User: This site poses a mixed problem: a greasy strip of the target, built from proline, isoleucine and leucine, runs between serines, threonines, a histidine and several acids. A binder has to bury oily side chains without stranding polar groups or crowding negative charges. The target is an MPN domain-containing protein from Pristionchus, and the binder is a 65-residue minibinder with three helices.
Target sequence: MTIDVDTLPYATIVLHALKYPAKAVYGLLLGEAKGSKVKVSNVVPLAHEASPLSPSLEIALTLVSSRPNGESIVGVYYAPQNLKETGASPTAIRLAQKISAINGCPATIVELQNVKLEGGCQNECLIGRQSNEGAWKEVSISASQDTLTTVSLAAQRRLHRDVVDFENHLDAPESDFYNAALASSILESY
Starting binder sequence: NSYEEQIEKLTEIVYKTYTEKQVEKVLEILDEHAEYLDEQWKVFKKIIKKALKLHKKENKKKKKQ

Backbone model:
């Protein structure tokens, strides 16, 4: 089982966590799942508050699922609030289970390792988790040097300030939680 | 701005951003959670209901031309 994360989603996950360094953040993974291979081509930032029982995540799933496009929701990403937190997030597991129920196949979890962000975001910092026979199993996620350079430059340009998650959208519905403008800025920053 | 002016502004934004079907589905989810909504979510539900009314009103106008 492999998980490939493109440069844009990789950078957006890191930037989301950098925008809210004292909070856990969550979002959706978009892409394709074919057999044992998962490819993440985009993300949708959802939340920066710990609220696993809020209707906001179910509403966001509904809105994203209703988009006309070729990308499927393949999983969730998560960055923990506490650097010393161990184990998979209960909220991320609940989201993954909801996505699995909708899709009829297992969803993927991508976790950001906050400790790896030190030193200007130049290190690989994402790991995958996939369900295998009821147990969550860690899956390595490699990042190309181009990806790591793009992430580091985006952080230096303070692009994390421009991330819009669904919680931001609820407070200011004119904001675009699909982050089309941010995506353009990220891809120009290498 | 008054509270009601803010509600009307947000209603117009939601009406223009979401389709009628999306608004209907969001309202269904909010209704399923109605007993547990805090005050912020109750205000959002009010905005969603208003946006649905705008969609239905505009669709009636389009049928009449």
């Amino acid at each position: 089982m492999t998980i490939d994360v493109d440069t844009l989603p990789y950078a957006t996950i890191v930037l989301h966590a950098l925008k809210y360094p004292a909070k856990a953040v969550y979002g959706l993974l978009l892409g394709e799942a074919k057999g044992s291979k998962v490819k993440v081509s985009n993300v949708v930032p959802l939340a920066h508050e710990a609220s696993p029982l809020s209707p906001s995540l179910e509403i966001a799933l509904t809105l994203v699922s209703s988009r006309p496009n070729g990308e499927s929701i393949v999983g969730v990403y998560y960055a923990p609030q506490n650097l010393k937190e161990t184990g998979a997030s209960p909220t991320a597991i609940r989201l993954a289970q909801k996505i699995s129920a909708i899709n009829g196949c297992p969803a993927t979890i991508v976790e950001l390792q906050n400790v790896k962000l030190e030193g200007g975001c130049q290190n690989e910092c994402l790991i995958g988790r996939q369900s295998n026979e009821g147990a969550w199993k860690e899956v390595s996620i490699s990042a190309s040097q181009d990806t790591l350079t793009t992430v580091s430059l985006a952080a230096q340009r303070r692009l994390h300030r421009d991330v819009v998650d669904f919680e931001n959208h609820l407070d200011a519905p004119e904001s675009d939680f699909y982050n089309a403008a941010l995506a353009s800025s990220i891809l120009e920053s290498y | 701005n008054s509270y009601e002016e803010q509600i009307e502004k947000l209603t117009e934004i939601v009406y223009k951003t979401y389709t009628e079907k999306q608004v209907e589905k969001v309202l269904e989810i909010l209704d399923e959670h109605a007993e547990y909504l805090d005050e912020q979510w109750k205000v959002f539900k009010k905005i969603i209901k208003k946006a649905l009314k705008l969609h239905k009103k505009e669709n009636k106008k389009k049928k009449k031309q």
What is known about how they meet?

Advisor: Structures and binding effects alike are computed here; nothing has been measured. In the model, the binder's helix 1 places Leu10, Ile13 and Val14 on target Pro173. Helix 2 covers target Ile59, Thr62 and Leu63, and helix 3 brings Trp41 and Phe44 to target Leu170. The starting design is the first incumbent, and each mutant is compared with the incumbent of its moment.

User: Start in the middle of helix 2. What does V26Y do?

Advisor: V26Y is predicted to diminish binding, so the incumbent stays. Val26 of the binder packs against target Ile59 and Leu63, a small oily side chain on an oily patch. The model does not settle on a placement for Tyr26, so its new contacts can't be read. A likely reason is size: tyrosine is much bulkier than valine and also carries a polar hydroxyl.

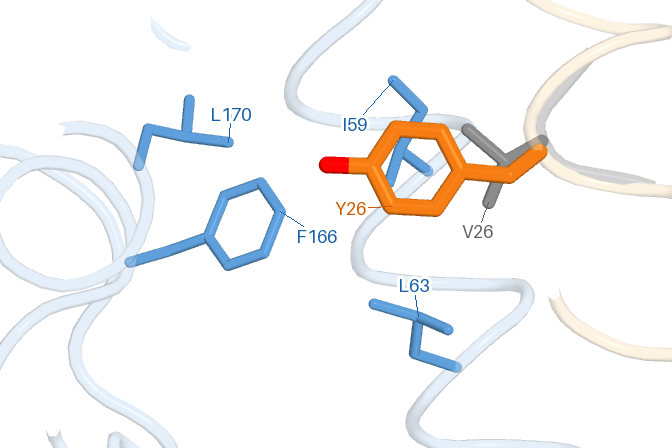
V26Y on the binder, with the old side chain in gray, the new one in orange and target residues Ile59, Leu63, Phe166 and Leu170 in blue. Each close-up shows one of several predicted models, with close polar atoms joined by dashes; the text follows the consensus of the predictions, so the two can differ.

User: Next, the loop between helices 1 and 2. Y18F removes only a hydroxyl. Does that matter?

Advisor: Yes, the edit is predicted to diminish binding, and Tyr18 is kept. In the incumbent, Tyr18 lies against target Leu63 and His169 and also hydrogen-bonds to His169. Phenylalanine keeps the ring but cannot make that side-chain hydrogen bond, which probably accounts for the loss. The pose of Phe18 is itself uncertain.

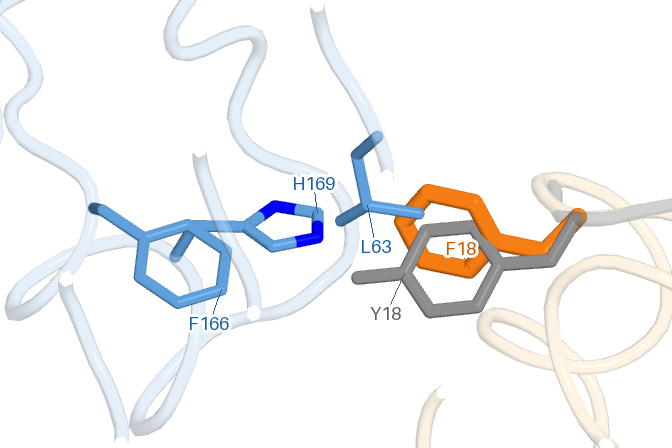
Y18F on the binder, shown with target residues Leu63, Phe166 and His169.

User: Helix 2 again, with target Glu58 nearby. What about a positive charge there, I29R?

Advisor: I29R is predicted to diminish binding, leaving the incumbent in place. Ile29 packs on target Glu58, Ile59 and Thr62. Arginine could in principle attract the glutamate, but the model gives it no dependable position. The inference is that an oily side chain is worth more here than a long charged one.

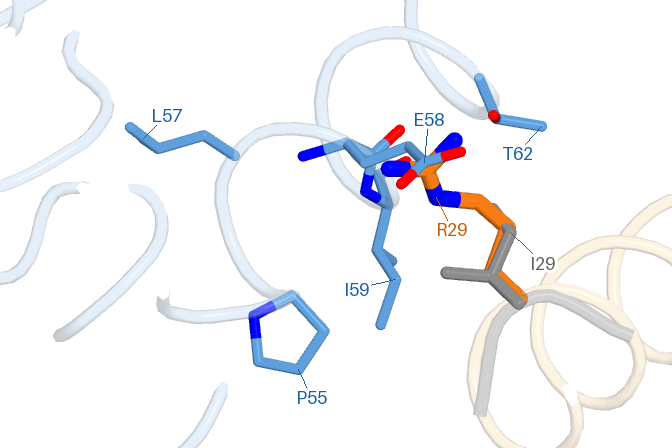
I29R laid onto the earlier design's pose, with target residues Pro55, Leu57, Glu58, Ile59 and Thr62.

User: Back to position 26. If tyrosine's hydroxyl is a concern, how does V26W fare?

Advisor: It too is predicted to diminish binding, and Val26 remains. The valine's contacts with target Ile59 and Leu63 give way to a tryptophan that the model cannot place reliably. Since both large aromatics do worse, bulk looks like the more probable problem than the hydroxyl alone.

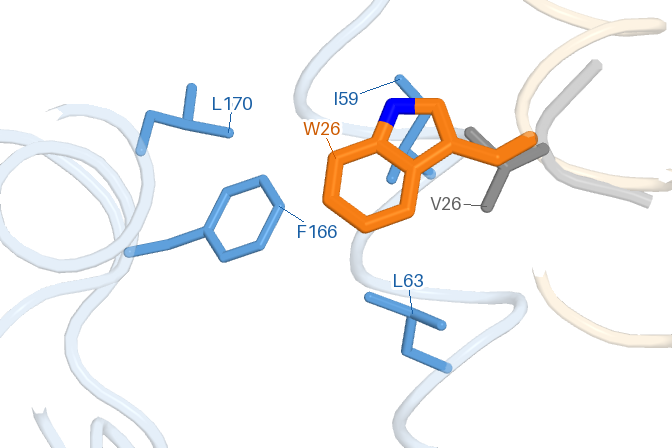
V26W on the binder, shown with target residues Ile59, Leu63, Phe166 and Leu170.

User: In helix 3, Q40N keeps the same amide on a shorter side chain. What happens?

Advisor: The edit is predicted to leave binding about unchanged, so it is not carried forward. Gln40 hydrogen-bonds to target Asp171, while Asn40 holds no lasting contact with the target. Asparagine is one carbon shorter, which may be why the contact goes. That the prediction hardly moves suggests this hydrogen bond adds little on its own.

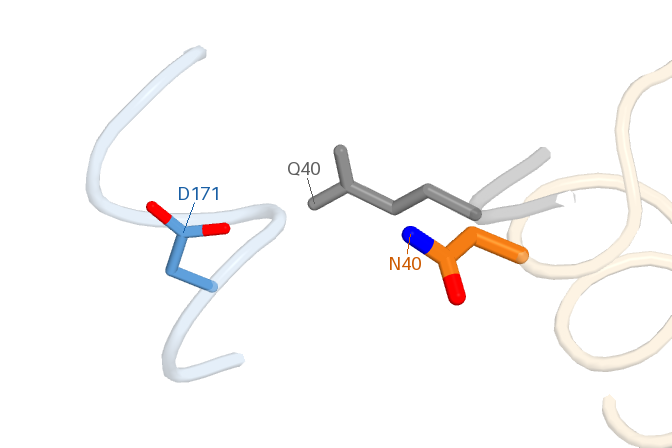
Q40N on the binder, shown with target residue Asp171.

User: Consider the loop between helices 2 and 3. Does L37W use that spot better?

Advisor: No, L37W is predicted to diminish binding, and the incumbent keeps Leu37. That leucine only grazes target Pro55, so there is little contact to lose. Tryptophan offers more surface, yet the model finds no trustworthy position for it. Its size may simply be hard to accommodate, though the contacts don't settle the matter.

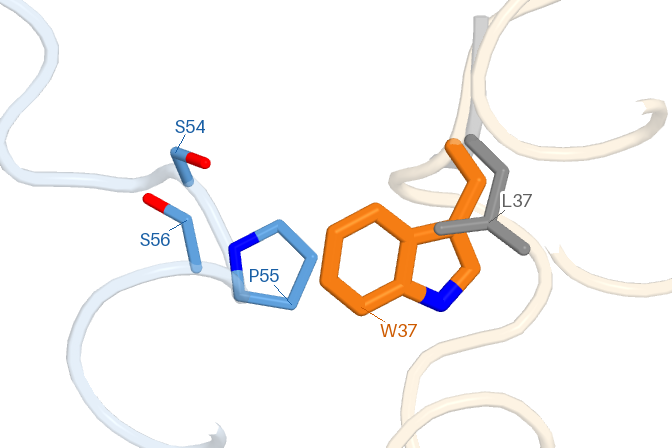
L37W laid onto the earlier design's pose, with target residues Ser54, Pro55 and Ser56.

User: Glu32 in helix 2 sits near target Glu58, two negative charges together. Does E32H relieve that?

Advisor: Not in the prediction: E32H is expected to diminish binding, and Glu32 stays. Removing a like-charge clash ought to help on simple electrostatic grounds. However, His32 has no confident placement, and the contacts offer no explanation for the drop. The nearby repulsion is evidently not a reliable guide to this position.

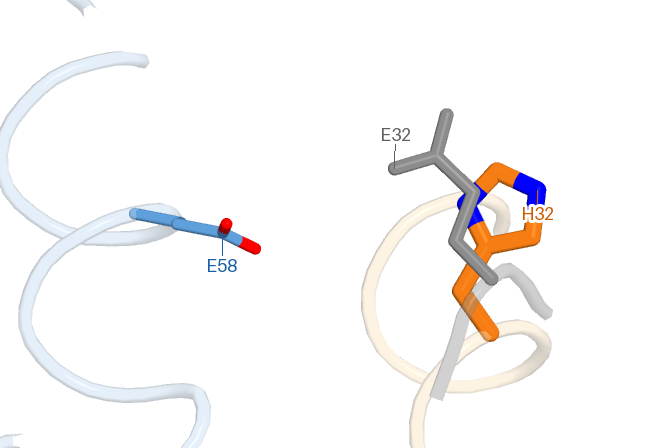
E32H on the binder, shown with target residue Glu58.

User: E35D is a subtle edit in the loop after helix 2, acid for acid. Is there any effect?

Advisor: A large one: E35D is predicted to boost binding strongly, and the mutant becomes the incumbent. Neither Glu35 nor Asp35 keeps a steady contact with the target, so the interface doesn't explain the gain. The charge is the same and the side chain is one carbon shorter. An effect within the binder, perhaps on the loop itself, is possible but unproven.

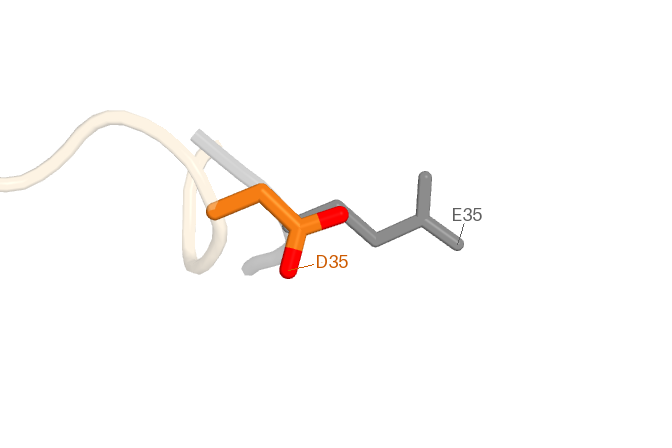
E35D on the binder, with no target residue close enough to be drawn.

User: With Asp35 in place, what does Q6Y do near the start of helix 1?

Advisor: Q6Y is predicted to diminish binding, so Gln6 returns and Asp35 is kept. Gln6 has no steady partner on the target, and Tyr6 manages only a light touch on target Asp171. One marginal contact evidently doesn't pay for the change, but why the mutant does worse, rather than the same, isn't visible in the contacts.

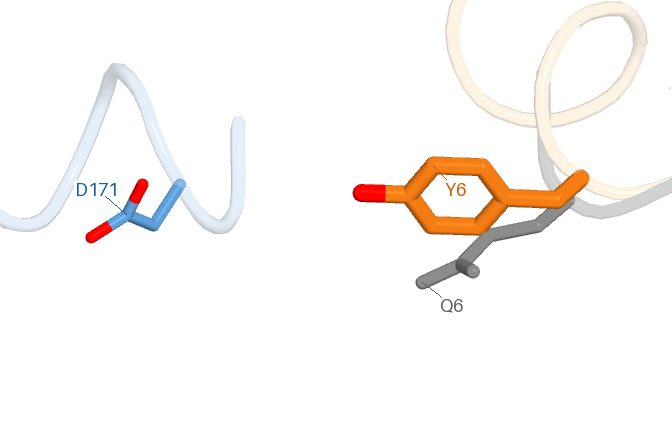
Q6Y on the binder, shown with target residue Asp171.

User: Further along helix 1, L10M swaps one oily side chain for another. Which does the model prefer?

Advisor: Methionine: L10M is predicted to boost binding plainly, and it joins Asp35 in the new incumbent. Leu10 packs on target Pro173, and Met10 does the same. Methionine's unbranched, flexible side chain may fit the proline a little better, but the contact list alone can't show that.

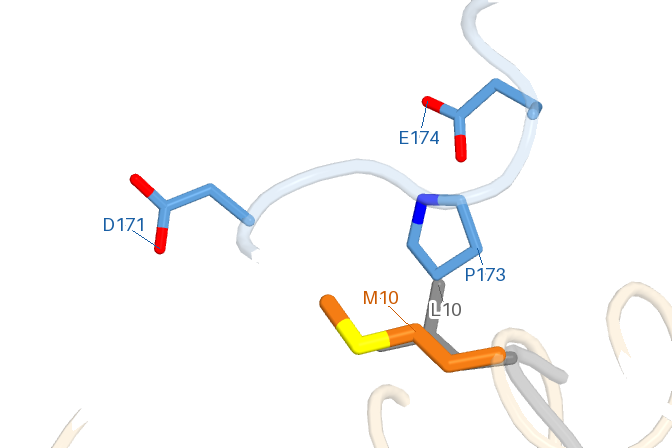
L10M on the binder, shown with target residues Asp171, Pro173 and Glu174.

User: Now Gln22 in helix 2. The target has several acids, so does Q22K gain from a positive charge?

Advisor: The edit is predicted to diminish binding greatly, and the incumbent keeps Gln22. Glutamine packs on target Leu63 and hydrogen-bonds to target Ser66. Lys22 still packs on Leu63 but loses the serine bond, a probable contributor to the drop. Met10 also picks up a contact with target Asp171, which does not rescue the mutant.

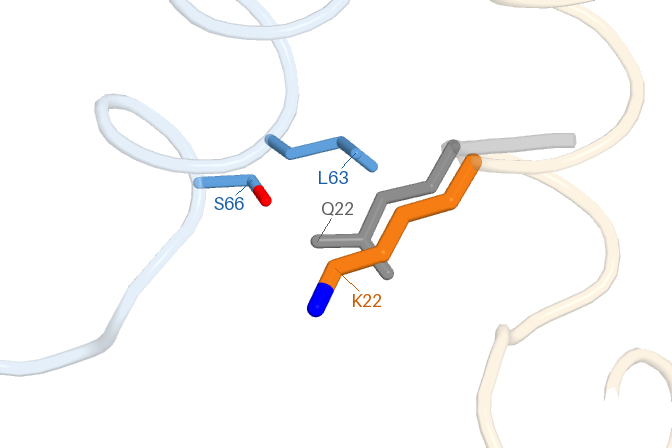
Q22K on the binder, shown with target residues Leu63 and Ser66.

User: In helix 3, F44G strips a side chain away entirely. How much does the incumbent depend on it?

Advisor: Heavily, it seems: F44G is predicted to diminish binding greatly, and Phe44 stays. Its ring packs on target Leu170, and glycine has no side chain with which to replace that oily contact. Glycine also tends to loosen helices, which may add to the loss. The model has no confident pose for the mutant.

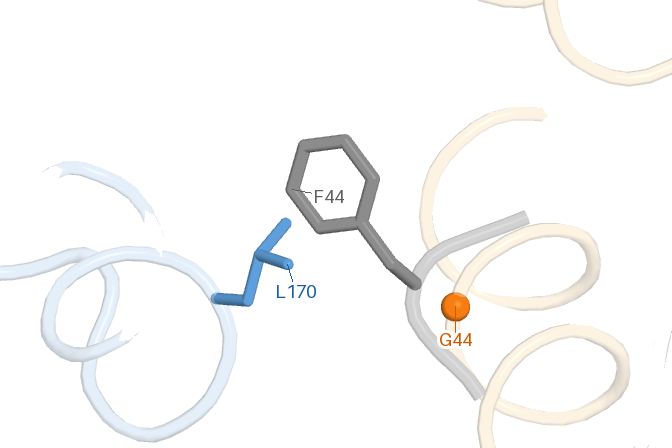
F44G laid onto the earlier design's pose, with target residue Leu170.

User: Trp41, also in helix 3, is the largest side chain at the interface. What does W41L do?

Advisor: W41L is predicted to boost binding strongly, and it enters the incumbent beside Asp35 and Met10. That is surprising from the contacts. Trp41 packs on target Pro55, Ser56, Ile59, Phe166 and Leu170, whereas Leu41 keeps only Pro55 and Ser56. Elsewhere, Ile29 gains target Thr62, while Gln22 loses Leu63 and Leu37 loses Pro55. On balance contacts are lost, so they don't explain the gain; a smaller side chain may suit the spot better, but that is a guess.

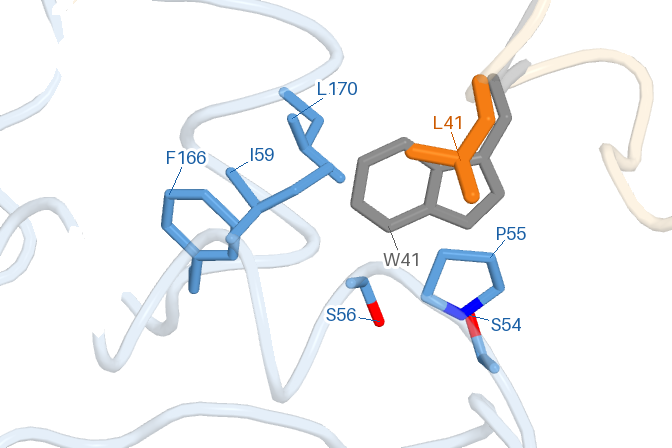
W41L on the binder, shown with target residues Ser54, Pro55, Ser56, Ile59, Phe166 and Leu170.

User: With Leu41 in place, what follows from L30E in helix 2?

Advisor: L30E is predicted to diminish binding greatly, so Leu30 is retained. Leu30 packs on target Ile59, an oily pair. Glutamate would bring a negative charge to that greasy neighbor, a poor match that plausibly explains the fall. The model does not place Glu30 with confidence.

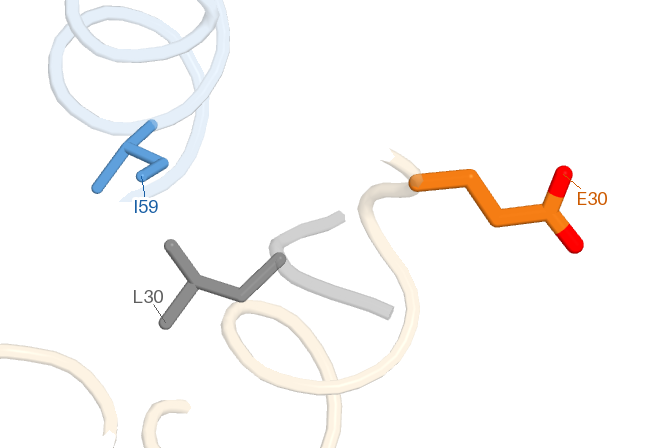
L30E laid onto the earlier design's pose, with target residue Ile59.

User: And I13V in helix 1, which trims a single carbon?

Advisor: I13V is predicted to leave binding about the same, and the incumbent keeps Ile13. Both side chains pack on target Pro173 and Glu174. They are alike in shape and oiliness, so a near tie is what the chemistry would suggest.

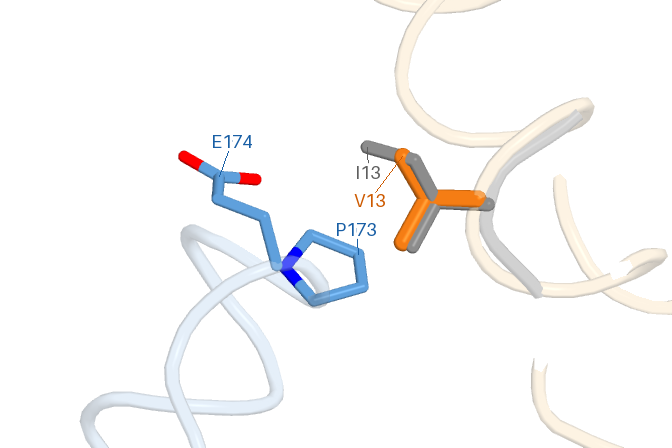
I13V on the binder, shown with target residues Pro173 and Glu174.

User: Which design stands at the end, and what does this target want from a binder?

Advisor: The best design carries E35D, L10M and W41L together, and its predicted binding is far stronger than the starting design's.
Final binder sequence: NSYEEQIEKMTEIVYKTYTEKQVEKVLEILDEHADYLDEQLKVFKKIIKKALKLHKKENKKKKKQ

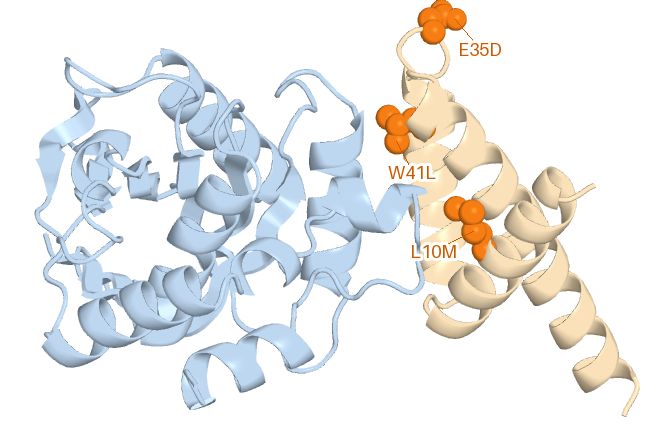
The whole final complex, with the target in pale blue, the binder in pale orange and the side chains that differ from the start as orange spheres.

The predictions favor oily side chains along the strip, sized to the spot. On helix 2, that means valine at 26 rather than a large aromatic, isoleucine at 29 rather than arginine, and leucine at 30 rather than glutamate, all around target Ile59. On helix 3, they favor phenylalanine at 44 against target Leu170, and leucine over tryptophan at 41. On helix 1, methionine at 10 is preferred against target Pro173, where position 13 accepts isoleucine or valine.

Polar groups matter at the edges. The predictions favor Tyr18, with its hydroxyl, beside target His169, and Gln22 beside target Ser66, while the bond from Gln40 to target Asp171 seems dispensable. What they advise against is putting charge into the greasy center, forcing in bulk at 26 or 37, or assuming that a positive charge near the target's acids must help. Some caution remains: the gains from E35D and W41L are large but unexplained by contacts, so they are better treated as leads than as rules.